# Antibody Fv variants against a Thermoprotei RNA-binding protein

The target is an RNA-binding protein from Thermoprotei: MCESKAILIKNNTEETLLNDVILLEKEGPKYVLYNIEGKKLVLSEEYTLVKIDFLKHTIFFAGHVK

The starting Fv, numbered sequentially along each chain: VH: EVQLLESGGGLVQPGGSLRLSCAASGFTTNLGRMSWVRQAPGKGLELVSDIDSKVAGYATYYSDSVKDRFTISRDDSKNTLYLQMNSLRAEDTAVYYCTVDDPNSDAYWGQGTLVTVSS VL: DIQLTQSPSSLSASVGDRVTITCRASQSVKKLFLNLLHWYQQKPGKAPKLLIYRASSLQSGVPSRFSGSGSGTDFTLTISSLQPEDFATYYCQHTKGDPWTFGGGTKVEIK

Every structure and effect described here comes from computational prediction rather than measurement.

## The VL loops

Applied to this binder, VL K31Y with VL L36N, both in CDR-L1, is predicted to be highly detrimental to binding. VL Lys31 originally lies against target Leu23 and Tyr34 and forms a salt bridge with Glu25, while VL Leu36 covers target Gly38. The variant cannot be placed reliably, so its contacts are unknown. Losing the charge or the hydrophobic cover could each matter.

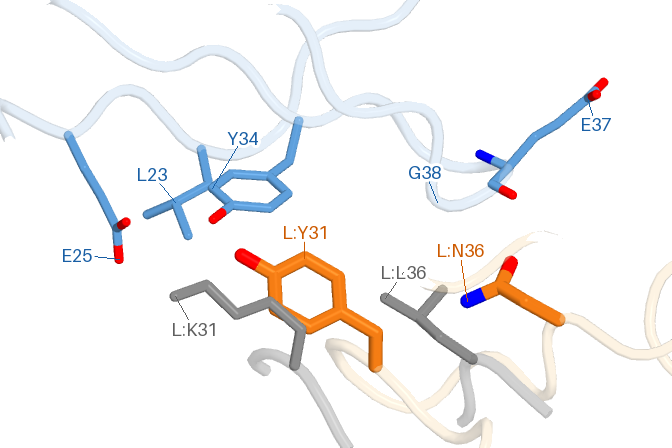
VL K31Y and L36N near target Leu23, Glu25, Tyr34 and Gly38, with old side chains gray, new ones orange and target residues blue. Here and below, any dashes link polar atoms that lie close in one sampled model; the description keeps to bonds found in a majority of the models.

Here's my read on VL T95S with VL K96L, in CDR-L3: probably a gain in affinity. Neither original residue holds a steady contact, and nor does VL Ser95. VL Leu96, however, makes a backbone hydrogen bond to target Lys40, and VL Leu36 now reaches target Tyr34. Removing a positive charge near Lys40 may help, though neither replacement is tested alone. This pair becomes the running best.

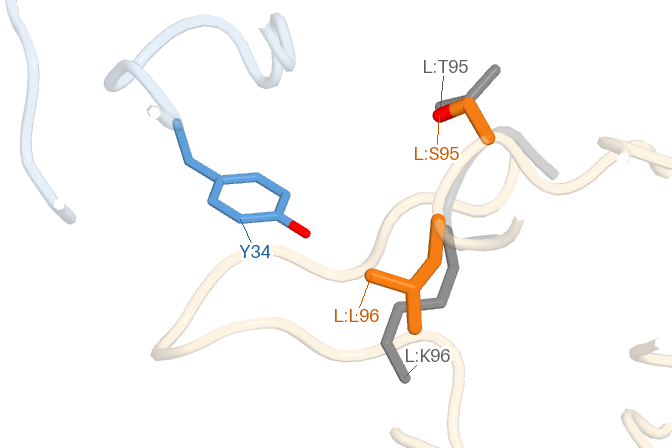
VL T95S and K96L, shown with target Tyr34.

VL R54F in CDR-L2 with VL D98E in CDR-L3 is expected to weaken binding sharply. VL Arg54 engages target Glu37 through a salt bridge, packing and a hydrogen bond to its backbone, and VL Asp98 pairs with target Lys40. No trustworthy binding arrangement emerges for the variant. I suspect the phenylalanine, which supplies neither charge nor hydrogen bonds, but the longer glutamate could also fit poorly.

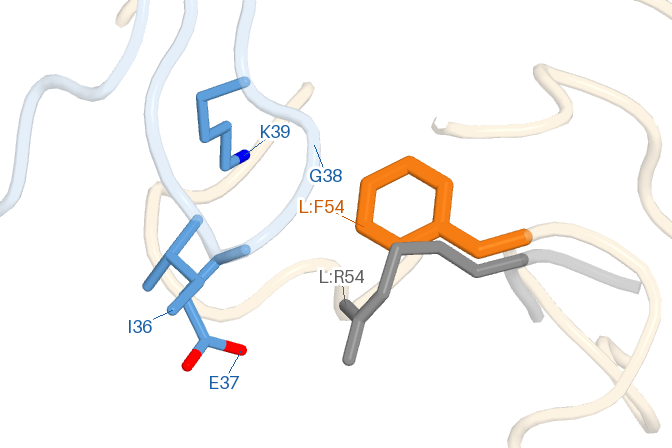
VL R54F, laid onto the earlier design's pose, with target Ile36, Glu37, Gly38 and Lys39.

Benchmarked against the running best, the VL S57T variant ranks about equally for predicted binding. This CDR-L2 position has no lasting target contact as either serine or threonine, so the extra methyl group presumably has nothing to act on. Serine stays.

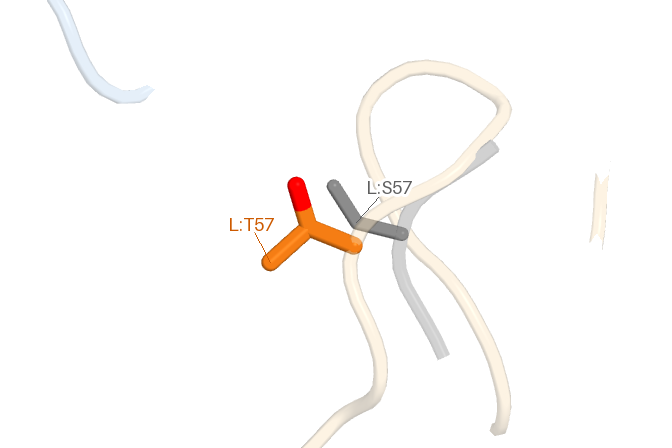
VL S57T, with no target residue close enough to draw.

## CDR-H3, CDR-H1 and the edge of CDR-L2

Applied to this binder, VH S105N in CDR-H3 is predicted to be neutral for binding. The serine only grazes target Lys39, and the longer asparagine grazes both Glu37 and Lys39. Elsewhere, VL Leu36 loses target Tyr34. These marginal changes seem to amount to little, and the replacement is not kept.

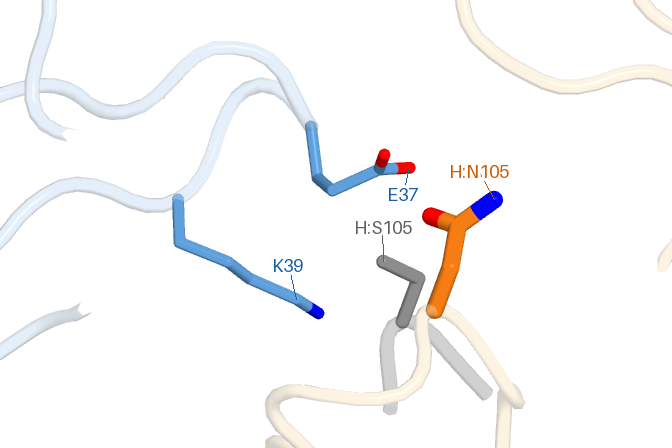
VH S105N beside target Glu37 and Lys39.

Here's my read on VH N30S, in CDR-H1: probably a gain in affinity. The asparagine only brushes target Glu15 in the running best, and serine makes no steady contact. Elsewhere, VH Leu31 takes over target Leu17 from VH Val55, VH Ala56 meets target Val42, and VL Leu96 loses its hydrogen bond. The smaller side chain may let its neighbors settle better against the hydrophobic strands. It is carried forward.

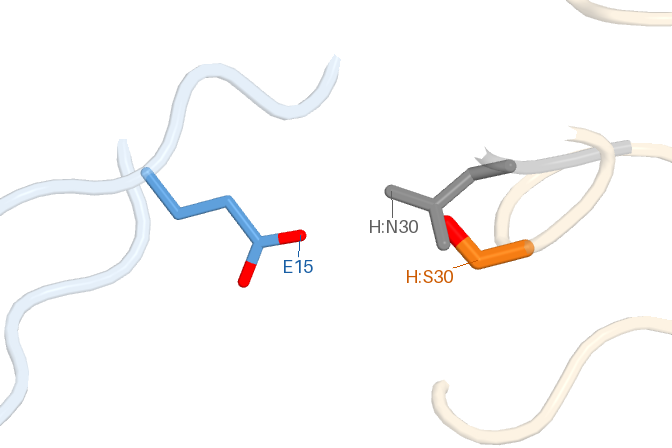
VH N30S near target Glu15.

VL S57T, now on the background containing VH Ser30, is expected to leave binding as is. Again, neither side chain holds a contact from this part of CDR-L2, and the running best is unchanged.

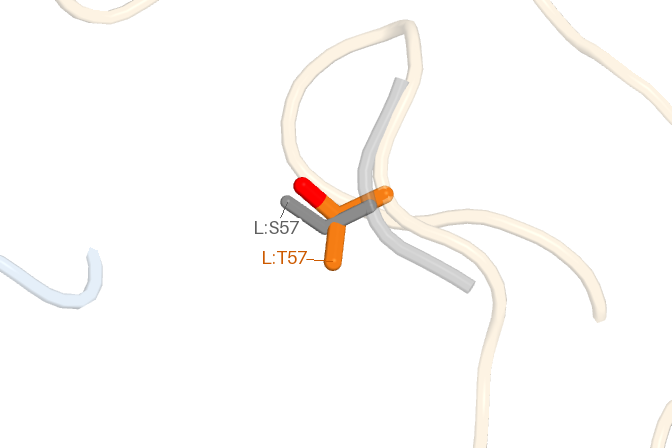
VL S57T on the updated background, with no target residue within drawing range.

Benchmarked against the running best, the VH D101S variant ranks lower for predicted binding. In CDR-H3, VH Asp101 forms a salt bridge with target Lys39, whereas the short, uncharged serine only skims that lysine. This single replacement is good evidence that the charge pair matters, and aspartate stays.

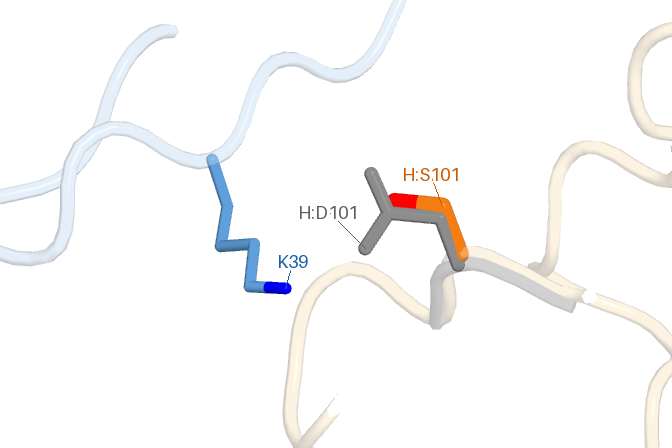
VH D101S facing target Lys39.

## Both chains along the target's strands

Applied to this binder, VH G57I in CDR-H2 with VL L36Y in CDR-L1 is predicted to be strongly detrimental to binding. The glycine hardly meets target Ser44, while isoleucine rests against Ser44 and Glu46. The tyrosine keeps leucine's contact with target Gly38 and adds Tyr34. VL Leu96 also gains target Tyr34 and regains its bond to Lys40, but VL Arg54 loses its salt bridge to target Glu37. The added bulk may shift the fit at the expense of that charge pair.

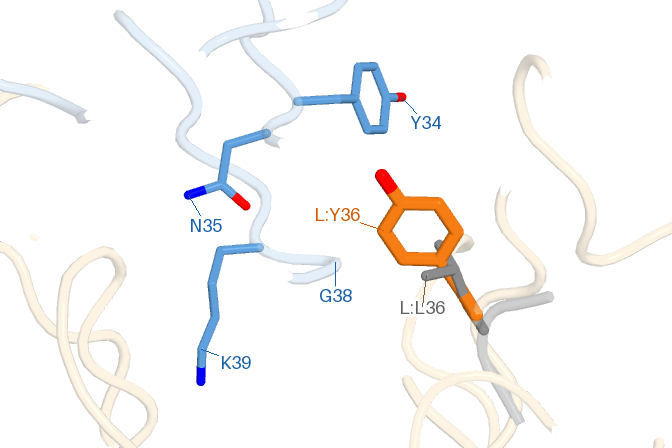
VL L36Y with target Tyr34, Asn35, Gly38 and Lys39.

Here's my read on VH G32I, in CDR-H1: probably no real difference. Neither residue engages the target steadily. VH Leu31 and Val55 pick up target Leu41, while VH Ser105 loses a backbone hydrogen bond to target Lys39. These shifts may offset each other, and glycine is retained.

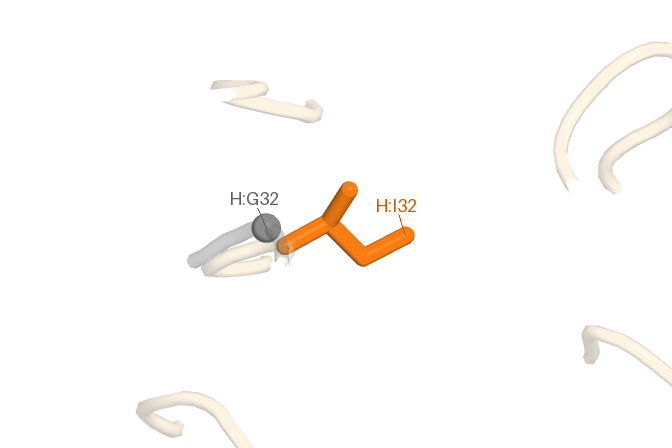
VH G32I, with no target residue near enough to show.

VH D101Y in CDR-H3 with VL Y53A in the framework is expected to weaken binding. The new tyrosine lies against target Lys39 but cannot reproduce the salt bridge, and alanine gives up a faint contact with target Glu37. Together with the serine result, this suggests that VH position 101 needs its negative charge, although the alanine may share the cost.

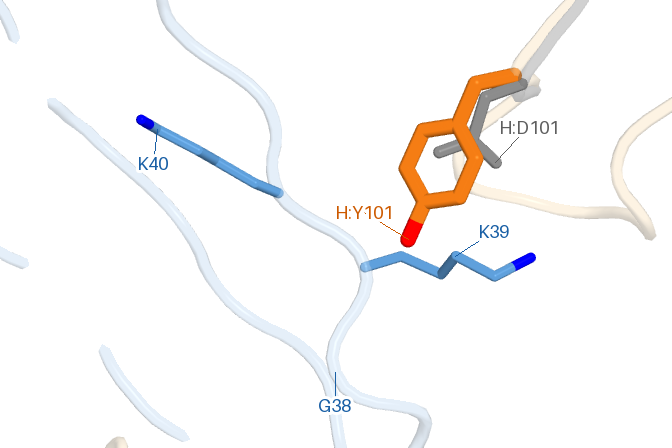
VH D101Y with target Gly38, Lys39 and Lys40.

Benchmarked against the running best, the variant with VH D52T in CDR-H2 and VL K31R in CDR-L1 ranks far lower for predicted binding. Threonine loses aspartate's slight contact with target Val42. Arginine preserves lysine's contacts with target Glu25 and Tyr34, but not Leu23. VH Val55 replaces VH Leu31 at target Leu17, while VH Ala56 and Asn104 lose their packing with target Val42 and Leu18. Hydrophobic fit seems to suffer on both chains, so I can't single out either replacement.

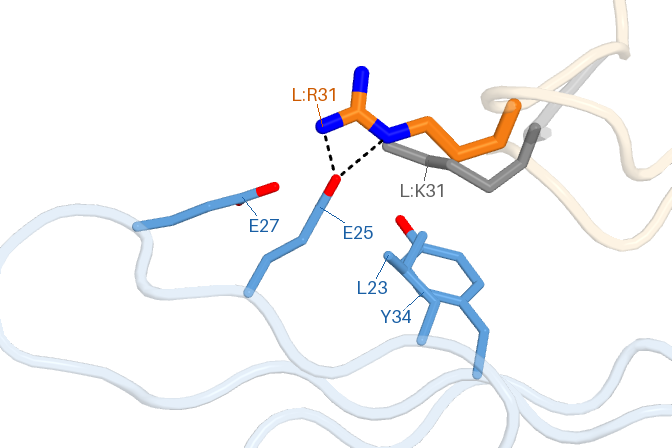
VL K31R with target Leu23, Glu25, Glu27 and Tyr34.

Applied to this binder, VH S53R in CDR-H2 with VH D101Y is predicted to be very detrimental to binding. The serine only skirts target Leu41, whereas arginine hydrogen-bonds to the backbone of target Leu17. Tyrosine again trades the Lys39 salt bridge for packing. VH Val55 gains target Leu17 and Leu41, but VH Leu31 and Ala56 lose their partners, and VH Asn104 loses its own bond to the Leu17 backbone. Arginine may be displacing useful contacts on top of the lost charge pair.

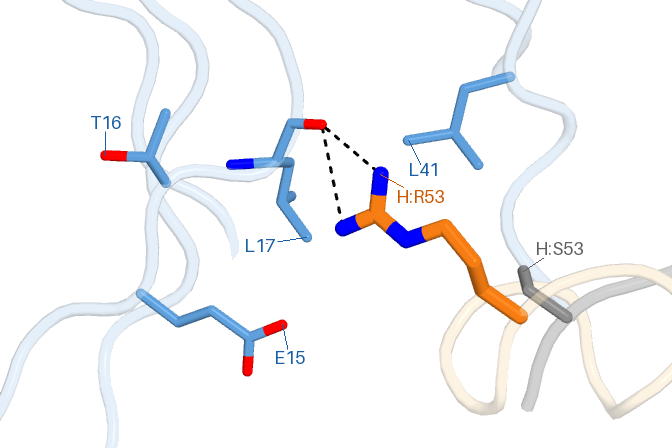
VH S53R among target Glu15, Thr16, Leu17 and Leu41.

Here's my read on VL L36F in CDR-L1 with framework replacement VL Y53S: probably no real difference. Phenylalanine keeps target Gly38 and adds Tyr34, while serine drops a marginal contact with target Glu37. VL Arg54 gains target Gly38, VL Leu96 recovers its bond to target Lys40, and VH Asn104 loses its packing with target Leu18. An aromatic ring therefore seems tolerable at VL position 36, pointing to the hydroxyl or VH G57I in the earlier tyrosine variant. Neither replacement is kept.

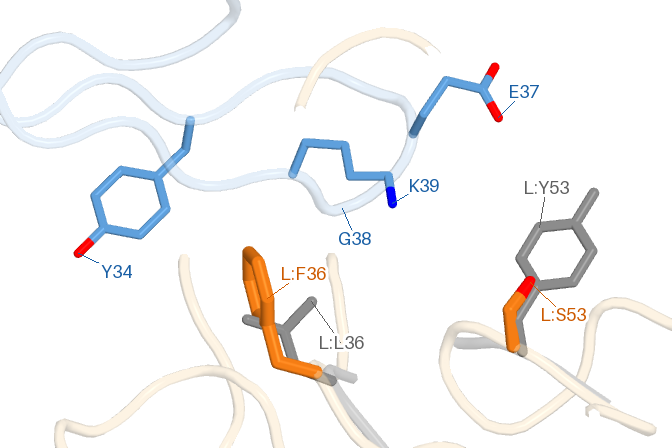
VL L36F and Y53S with target Tyr34, Glu37, Gly38 and Lys39.

## The VH loops

VH D52W with VH G57D, both in CDR-H2, is expected to weaken binding. Tryptophan turns a glancing contact with target Val42 into packing against Lys40 and Val42. The new aspartate, replacing a glycine that brushes target Ser44, brings its negative charge close to target Glu46. Repulsion is plausible, but isoleucine here also accompanies a predicted loss, so VH position 57 may simply need glycine's small size or flexibility.

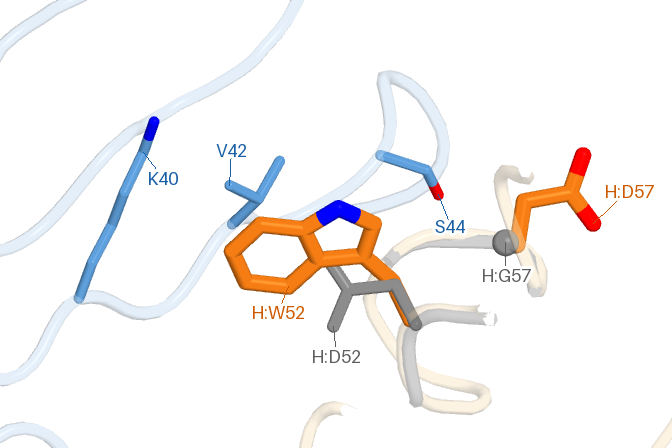
VH D52W and G57D with target Lys40, Val42 and Ser44.

Benchmarked against the running best, the variant with VH D102R and VH P103G in CDR-H3 ranks lower for predicted binding. Position 102 only grazes target Lys39 either way. Proline lightly touches target Leu17, Leu18, Asn35 and Lys39 through Leu41, while glycine retains just Lys39. VH Asp101 swaps its salt bridge for a backbone hydrogen bond, and VH Leu31 and Ala56 lose their contacts as VH Val55 gains target Leu17 and Leu41. A looser, more positive loop probably suits Lys39 less well.

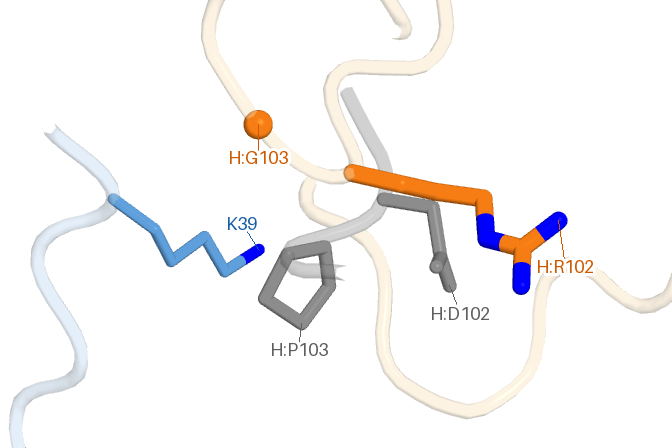
VH D102R and P103G near target Lys39, with the old binder laid onto the new pose.

Applied to this binder, VH T29S in CDR-H1 with VH A107I in CDR-H3 is predicted to be beneficial for binding. Position 29 has no steady contact before or after, and isoleucine, like alanine, only brushes target Lys39. VH Pro103 gains a backbone hydrogen bond to target Asn35, while VH Ser105 loses one to target Lys39. The contacts don't clearly explain the gain. Both replacements are kept.

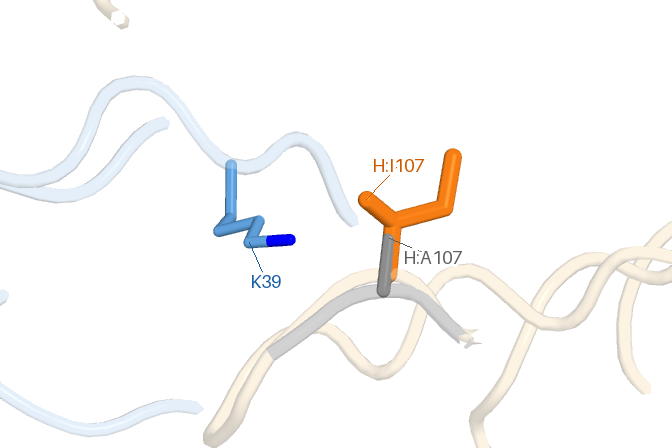
VH A107I beside target Lys39.

## The whole interface

The best design overall carries VH T29S, N30S and A107I plus VL T95S and K96L. It is predicted to bind far better than the start, with a confidently modelled interface: VH: EVQLLESGGGLVQPGGSLRLSCAASGFTSSLGRMSWVRQAPGKGLELVSDIDSKVAGYATYYSDSVKDRFTISRDDSKNTLYLQMNSLRAEDTAVYYCTVDDPNSDIYWGQGTLVTVSS VL: DIQLTQSPSSLSASVGDRVTITCRASQSVKKLFLNLLHWYQQKPGKAPKLLIYRASSLQSGVPSRFSGSGSGTDFTLTISSLQPEDFATYYCQHSLGDPWTFGGGTKVEIK

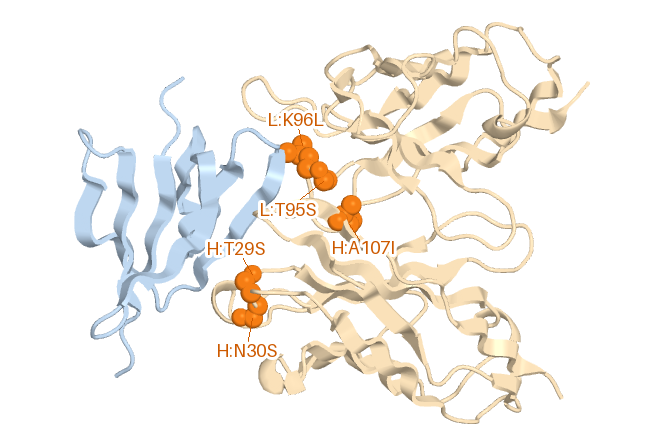
The final complex, with the target pale blue, the binder pale orange and side chains that differ from the start as orange spheres.

The predictions favor complementary charges: VH Asp101 for target Lys39, VL Asp98 for Lys40, VL Arg54 for Glu37 and VL Lys31 for Glu25. Only the first is tested by a single replacement.

They also favor keeping the hydrophobic contacts. VL Lys31 through Leu34 cover target Ile22, Leu23, Tyr34 and Ile36, and VL Leu36 covers Gly38. VH Leu31, Ala56 and Val55 meet target Leu17, Val42, and Leu43 with Tyr47, respectively. Hydrogen bonds join VH Val55 to target Ser44, VH Pro103 to Asn35, and VH Asn104 to Leu17 and Asn19.

The predicted gains come from the margins, including a small serine at VH position 30. The models argue against removing the paired charges and, less certainly, against enlarging residues in CDR-H2 or loosening CDR-H3 at VH Pro103. Extra packing does not appear to repay a lost salt bridge on this target.